User: The target is the CBS domain-containing protein YhcV from Bacillus subtilis.

Target sequence: MSSVKDTMTTQVATVSPNQTIQEAASLMKQHNVGAIPVVEQGVLKGMLTDRDIALRTTAQGRDGQTPVSEVMSTELVSGNPNMSLEDASQLMAQHQIRRLPIVDQNNLVGIVALGDLAVNQMSNESAGSALTNISHQNIH

Starting nanobody, numbered sequentially like the target: QLQLVESGGGLVQAGGSLRLSCTASGSAVAMGWFRQGPGKEREFVAVIDIAKNKAYYVDSVKGRFTISRDNAKNTLYLQMNSLKSEDTAVYYCAAIESTKNYPQYWGKGTRVTVSS

Folding the sequences together gives this model.
């Protein structure tokens, strides 16, 4: 049974709370991601999404120089490296998130994307049955 | 409810080529192909991670099969070259939807027969 540490990305693009949302958006574009962890001295402080930027800047008239800390989500949902892929999938589904930061003793050590879990499910027939509910469709 | 419609199956001689198509009615996190040969269990063939645009294959088809996607048409392709009799199967399109609980959906399949 595979664990999160075997599947996670360890070279993770991050921003600090005092960086600007313009800098964060540039990193999102560069790495083709819609969410970036906010980290200070290795410790996960929050998550910043492209939706956070769009909604809060539009609604409050903020510009690209706005600090990440003013826009970021501080409701932290994280996994740990020894967590099973099934548990990670369920946690991500429960919170409707597409990227799960992985922490060890509050330090960010990786990230798991929904696509990583989906590919693992499809490419591993045994693990696939354990990771998703497939009762929605008859298989012929 | 994500709907998947396959096409492109048929009869082909060994060494020949065939391209399968699968049109999806909605958004997916991953899409792939499975196959079920006569008297065999369904097996994984290929999958594409939609966001990364990265493909993965079972070893037996590497170098012969290519999975790809046309985002504008929401259509998944499987290009099958250098076909062997062992590739004879019903080929199924599968997808994992990006909605709650990440359900996996299946097409009804398209038959590929490789004659020697």
């Amino acid at each position: 049974m595979s664990s999160v540490k075997d599947t996670m990305t360890t070279q993770v693009a991050t921003v600090s709370p005092n960086q600007t949302i313009q800098e964060a958006a540039s990193l999102m574009k560069q790495h083709n991601v819609g969410a970036i962890p906010v980290v200070e001295q290795g410790v996960l402080k929050g998550m910043l999404t492209d939706r956070d930027i769009a909604l809060r800047t539009t609604a409050q008239g903020r510009d690209g120089q706005t600090p990440v800390s003013e826009v970021m989500s501080t409701e932290l949902v994280s996994g740990n490296p020894n967590m099973s892929l099934e548990d990670a999938s369920q946690l991500m589904a429960q919170h409707q998130i597409r990227r799960l930061p992985i922490v060890d003793q509050n330090n960010l050590v990786g990230i798991v994307a929904l696509g990583d879990l989906a590919v693992n499910q499809m490419s591993n027939e045994s693990a696939g049955s354990a990771l998703t509910n497939i009762s929605h469709q008859n298989i012929h | 409810q994500l709907q998947l419609v396959e096409s492109g199956g048929g009869l082909v001689q060994a060494g020949g080529s065939l391209r399968l198509s699968c049109t999806a009615s909605g958004s997916a996190v991953a899409m792939g192909w499975f196959r079920q040969g006569p008297g065999k269990e369904r097996e994984f063939v290929a999958v594409i991670d939609i966001a990364k645009n990265k493909a993965y294959y079972v070893d037996s088809v590497k170098g012969r099969f290519t999975i790809s996607r046309d985002n504008a048409k929401n259509t998944l392709y499987l290009q099958m070259n250098s076909l062997k009799s062992e590739d004879t199967a019903v080929y199924y399109c599968a997808a994992i939807e990006s909605t709650k609980n990440y359900p996996q959906y299946w097409g009804k399949g398209t038959r590929v027969t490789v004659s020697s």

Advisor: All structures and changes in binding discussed here are computed predictions, unconfirmed by measurement.

User: What does the binder mutation Q104->R do?

Advisor: This mutant ties with the starting design in silico. Q104 hydrogen-bonds to target Q121. Arginine bonds to that residue's backbone, lies against target M122 and N133, and forms a salt bridge with target E125. The pose shifts, and the added contacts bring no net benefit, so the start remains the working design.

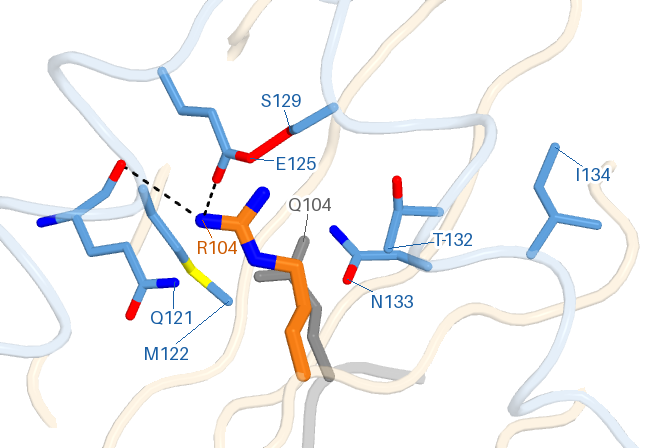
Q104->R near target Q121, M122, E125 and N133, with the old side chain gray, the new one orange and target residues blue. The close-ups each come from a single predicted structure, whose polar contacts are dashed; some don't hold up in repeat predictions, and the text doesn't count them.

User: What about D49->N together with Q104->H?

Advisor: The pair underperforms in silico and is dropped. Binder D49 rests on target G115 and V119, close to the like charge of target D116. Asparagine would remove that repulsion, while histidine would alter the binder's link to target Q121. The mutant has no reliable pose, however, and neither mutation can be blamed alone.

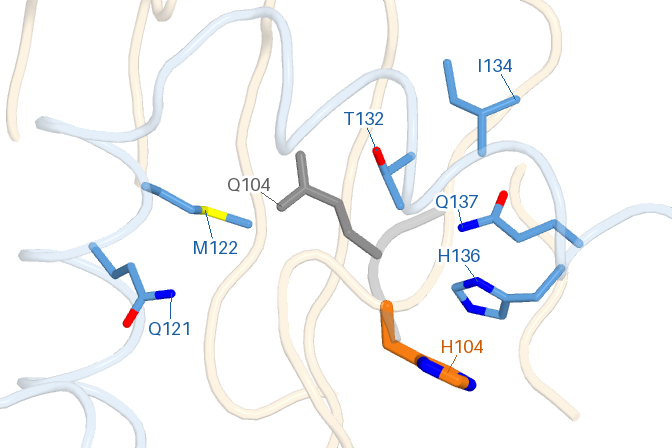
Q104->H with target Q121, M122 and nearby residues.

User: And A94->M?

Advisor: It underperforms the working design in silico, so alanine stays. A94 only grazes target M122. A long methionine may crowd that spot, though the model gives no dependable pose to check this against.

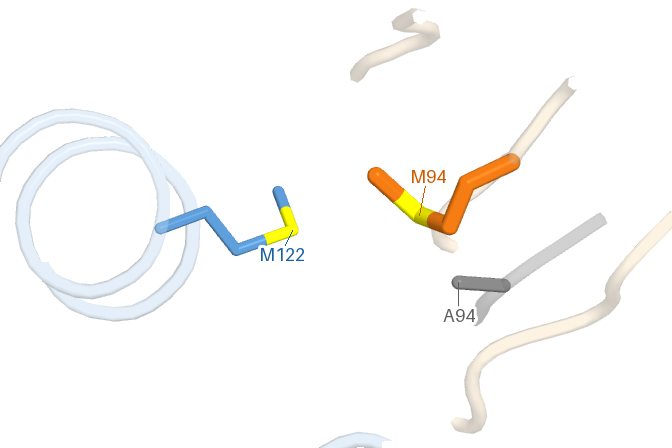
A94->M beside target M122.

User: How does A30->L with I96->M fare?

Advisor: In silico, this mutant underperforms and is set aside. Binder A30 sits against target A118, and binder I96 covers A118, Q121 and M122 on a target helix. The new contacts are uncertain because no convincing pose emerges. Either replacement could disturb the close fit around target A118.

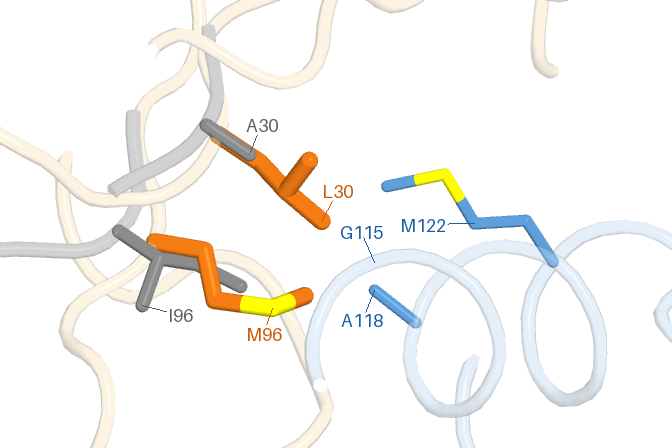
I96->M and A30->L near target G115, A118 and M122, with the old binder laid onto the new pose.

User: What happens with Y102->L?

Advisor: It outperforms the start by a wide margin in silico and becomes the working design. Tyrosine contacts target A93 and L114. Leucine keeps target L114, adds target L117 and makes a backbone hydrogen bond to target Q121, while binder K100 now reaches target A93. Losing the bulky aromatic ring plausibly lets this binder loop settle against the helical surface.

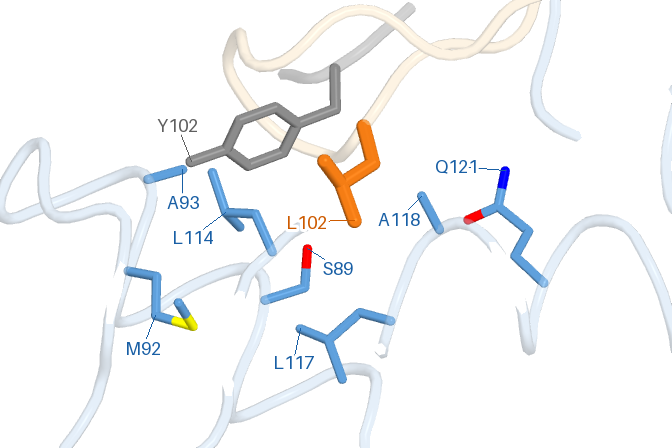
Y102->L among target A93, L114, L117 and Q121.

User: And S98->D on that background?

Advisor: The mutant slightly outperforms the working design in silico, and D98 is carried forward. Serine hydrogen-bonds to R98 in a target loop, and aspartate turns that link into a salt bridge. Matching the arginine with an opposite charge probably explains the small gain.

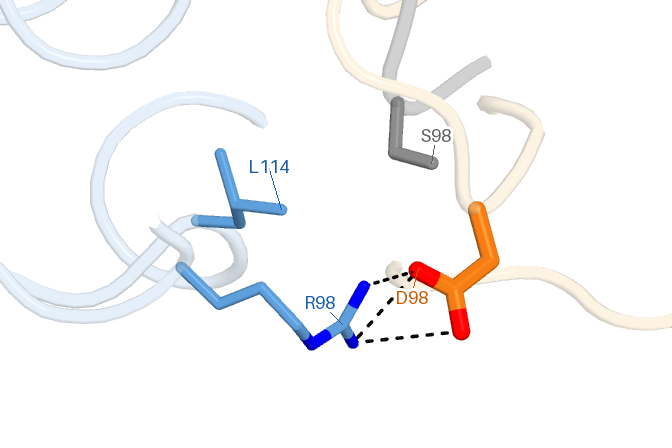
Binder S98->D with target R98 and L114.

User: What does Y56->L do?

Advisor: The result is level in silico, so Y56 stays. Tyrosine lies on target V119, whereas the shorter leucine only brushes target V119 and S123. Elsewhere, binder N101 and L102 gain backbone hydrogen bonds to target Q137, while binder L102 loses target L117 and binder Q104 loses target M122 and E125. These changes may cancel out.

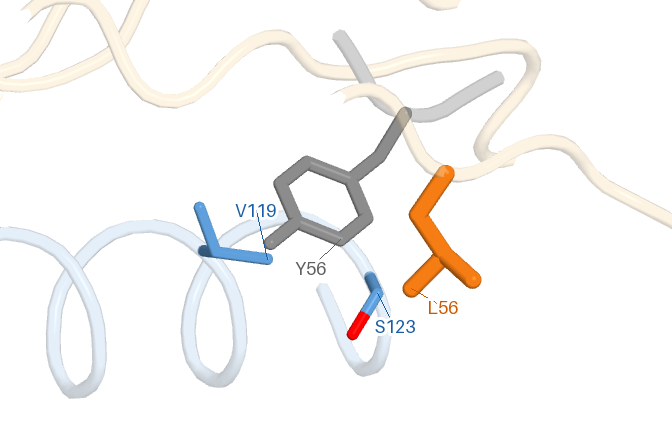
Y56->L beside target V119 and S123.

User: How about M31->L?

Advisor: It slightly underperforms in silico and is not kept. Both side chains make only marginal contact with target M122, so the effect is probably indirect. The neighboring binder A30 loses target A118, and binder Q104 loses its hydrogen bond to target E125. New contacts from binder F34 to target A127 and binder R42 to target H140 apparently do not compensate.

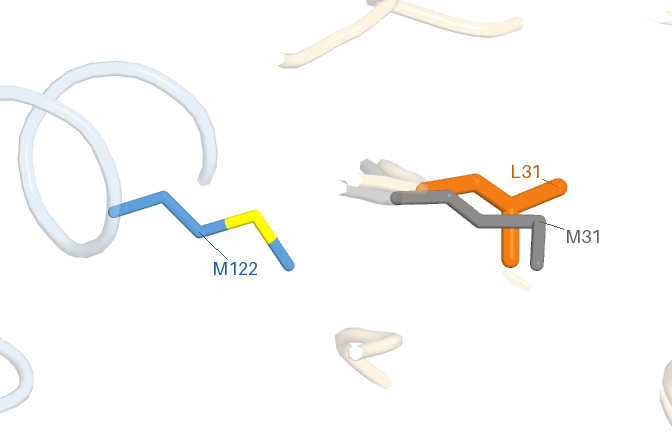
M31->L next to target M122.

User: What comes of K52->L?

Advisor: Leucine underperforms lysine in silico, so K52 remains. The lysine forms a salt bridge with target D116, while leucine finds no stable partner. Binder D49 also loses its contact with target G115. A positive charge seems useful here, perhaps partly because it offsets the repulsion between binder D49 and target D116.

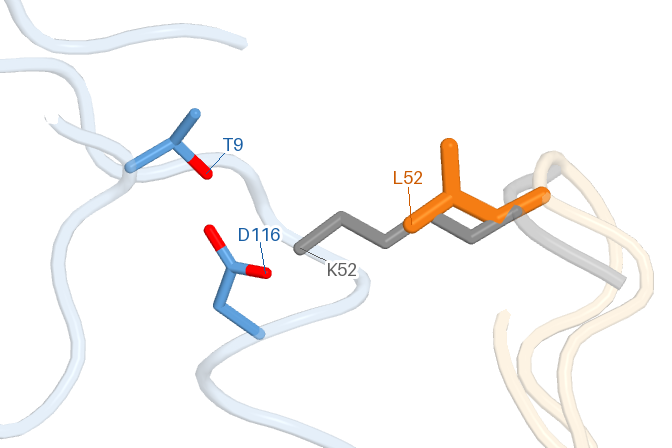
K52->L with target T9 and D116.

User: And V47->L combined with D49->L?

Advisor: This mutant underperforms heavily in silico and is discarded. Binder V47 meets target V119 and M122, and binder D49 meets target G115 and V119. No trustworthy pose shows where the leucines go. Extra nonpolar bulk may fit poorly against this helix, even with a repulsive charge removed, but the two effects cannot be separated.

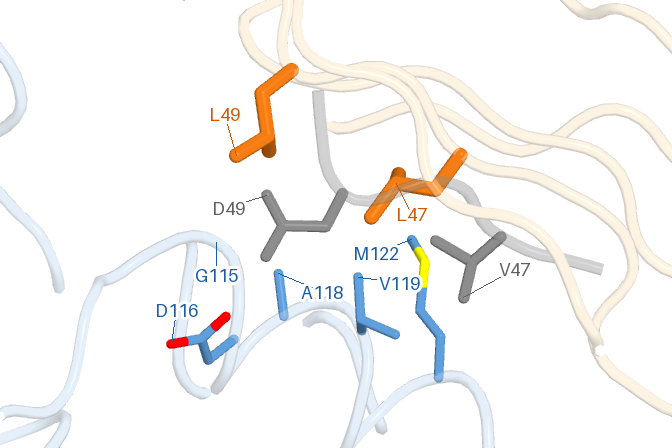
V47->L and D49->L near target G115, D116, V119 and M122.

User: What about A28->T with K100->P?

Advisor: Together they narrowly outperform the working design in silico, and both are adopted. Binder position 28 has no consistent target contact before or after. At binder position 100, lysine's contact with target A93 gives way to proline's with target Q96 and L114. A compact nonpolar ring could suit that patch, although the gain belongs to the pair.

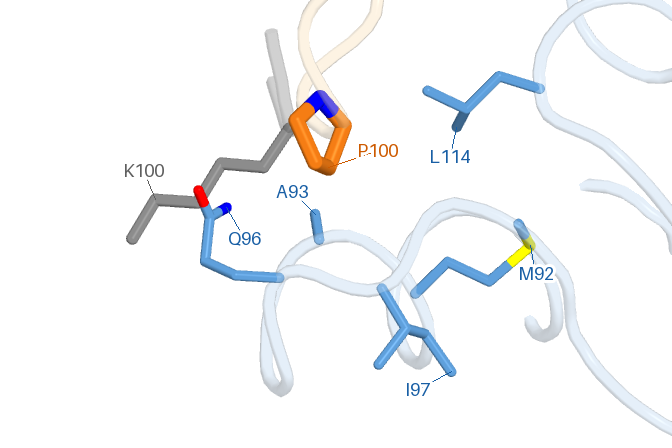
K100->P among target A93, Q96 and L114.

User: What does I96->M do by itself?

Advisor: It matches the working design in silico, and I96 is retained. Both side chains cover target A118, Q121 and M122. The pose shifts, with binder V29 gaining target L114 and G115 while binder A30 loses target A118, among other exchanges. This tolerance casts suspicion on A30->L in the earlier pair, though the background has since changed.

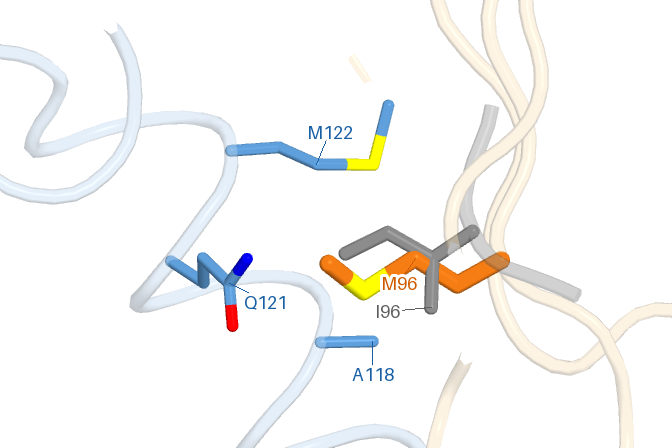
I96->M against target A118, Q121 and M122.

User: And N101->G?

Advisor: There is no real difference in silico, so asparagine stays. N101 only skims target A93, Q96 and N133, and glycine makes a backbone hydrogen bond to the last of these. The asparagine side chain appears to contribute little.

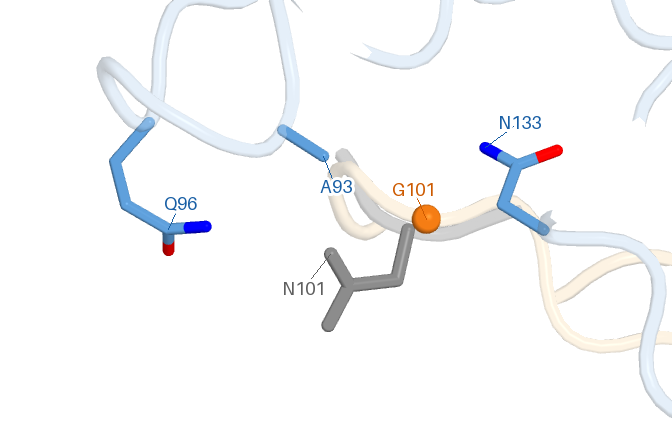
N101->G near target A93, Q96 and N133.

User: How does V29->E with P103->K compare?

Advisor: It comes out even in silico, and neither mutation is kept. Binder V29 lightly touches target L114, G115 and A118. Glutamate forms a salt bridge with target R98, leans on target L114 and hydrogen-bonds to the backbone of target G115. Meanwhile, lysine gives up the proline's contact with target H136, and binder F44 loses target M122. Gains and losses may offset each other.

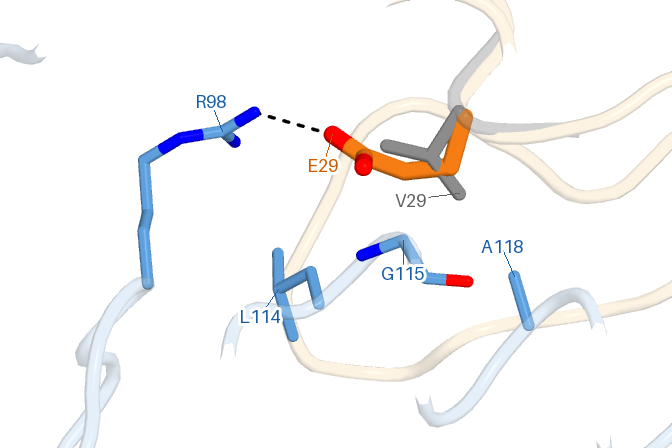
V29->E with target R98, L114, G115 and A118.

User: What about A30->L with Q104->S?

Advisor: In silico the mutant underperforms by a large margin, leaving the working design unchanged. Binder A30 contacts target A118, while binder Q104 hydrogen-bonds to target Q121 and E125 and touches target M122. The mutant cannot be placed with confidence. Serine may be too short for those bonds, and leucine too large for the alanine's space. Both pairs containing A30->L underperform, but neither isolates it.

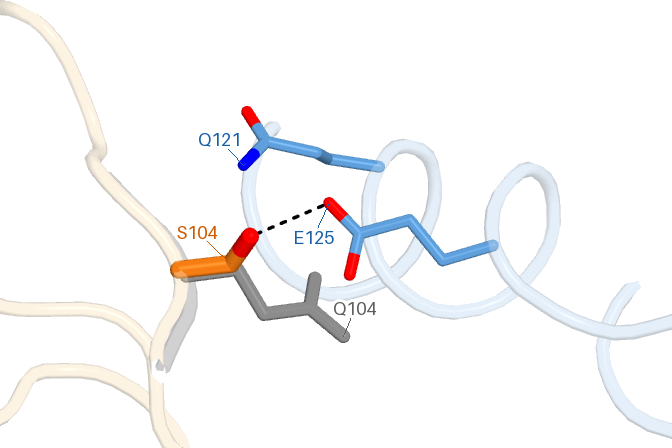
Q104->S near target Q121 and E125, with the old binder laid onto the new pose.

User: What does L102->A do?

Advisor: Alanine is on a par with leucine in silico, and L102 stays. The leucine's contacts with target L114 and L117 disappear, but the pose shifts and binder V29 picks up target L114 and G115. This suggests that Y102->L helps more by removing tyrosine than by adding leucine's particular contacts.

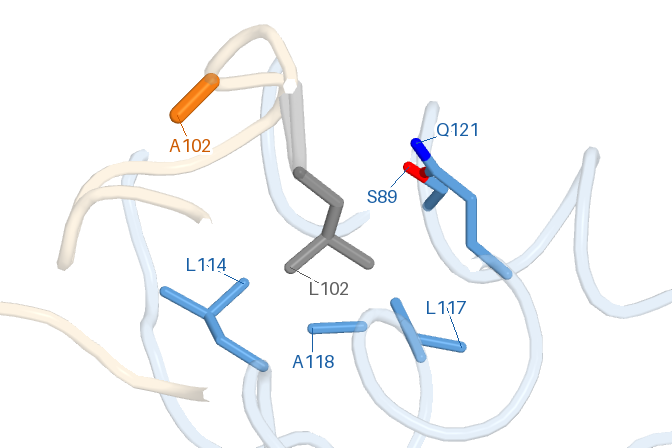
L102->A among target L114, L117, A118 and Q121.

User: And T99->S with P100->V?

Advisor: By a slight margin, this mutant outperforms the working design in silico, and both mutations are kept. Binder position 99 hardly reaches target L114 with either residue. Valine preserves the proline's contacts with target Q96 and L114 and adds target A93. That broader coverage may help, although the serine could also contribute.

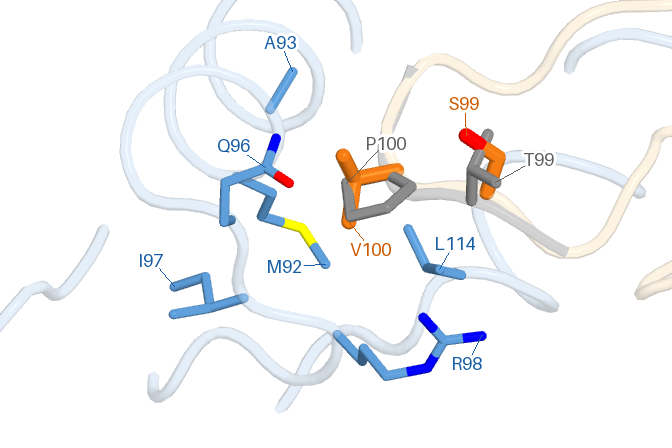
P100->V and T99->S near target A93, Q96 and L114.

User: Which design is best overall, and what does this target want from a binder?

Advisor: The best carries A28->T, S98->D, T99->S, K100->V and Y102->L. It far outperforms the start in silico, and its interface is predicted with moderate confidence.

Its sequence: QLQLVESGGGLVQAGGSLRLSCTASGSTVAMGWFRQGPGKEREFVAVIDIAKNKAYYVDSVKGRFTISRDNAKNTLYLQMNSLKSEDTAVYYCAAIEDSVNLPQYWGKGTRVTVSS

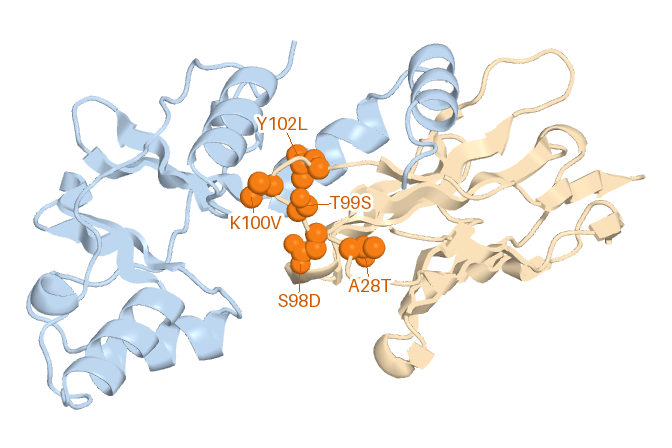
The whole final complex, with the target pale blue, the binder pale orange and side chains that differ from the start as orange spheres.

The predictions favor a closely fitted, mostly nonpolar surface over the target's helical residues from L114 to S123. Binder F34, F44, V47 and I96 surround target M122, binder V47 and Y56 cover target V119, and the small binder A30 meets target A118. The largest predicted gain comes at binder position 102, where leucine or alanine is preferred to tyrosine. Valine at binder position 100 appears to suit target A93, Q96 and L114, though that evidence comes from paired mutations.

Around this core, the predictions favor complementary charges, with binder K52 facing target D116 and binder D98 facing target R98. A long polar side chain at binder position 104, glutamine or arginine, can reach target Q121 and E125.

In the binder, they disfavor trading K52 or, mildly, M31 for leucine, and enlarging A94 to methionine. Less certainly, because the mutations come in pairs, they argue against leucine at positions 30 and 47 and against replacing D49. Extra contacts alone do not ensure better predicted binding.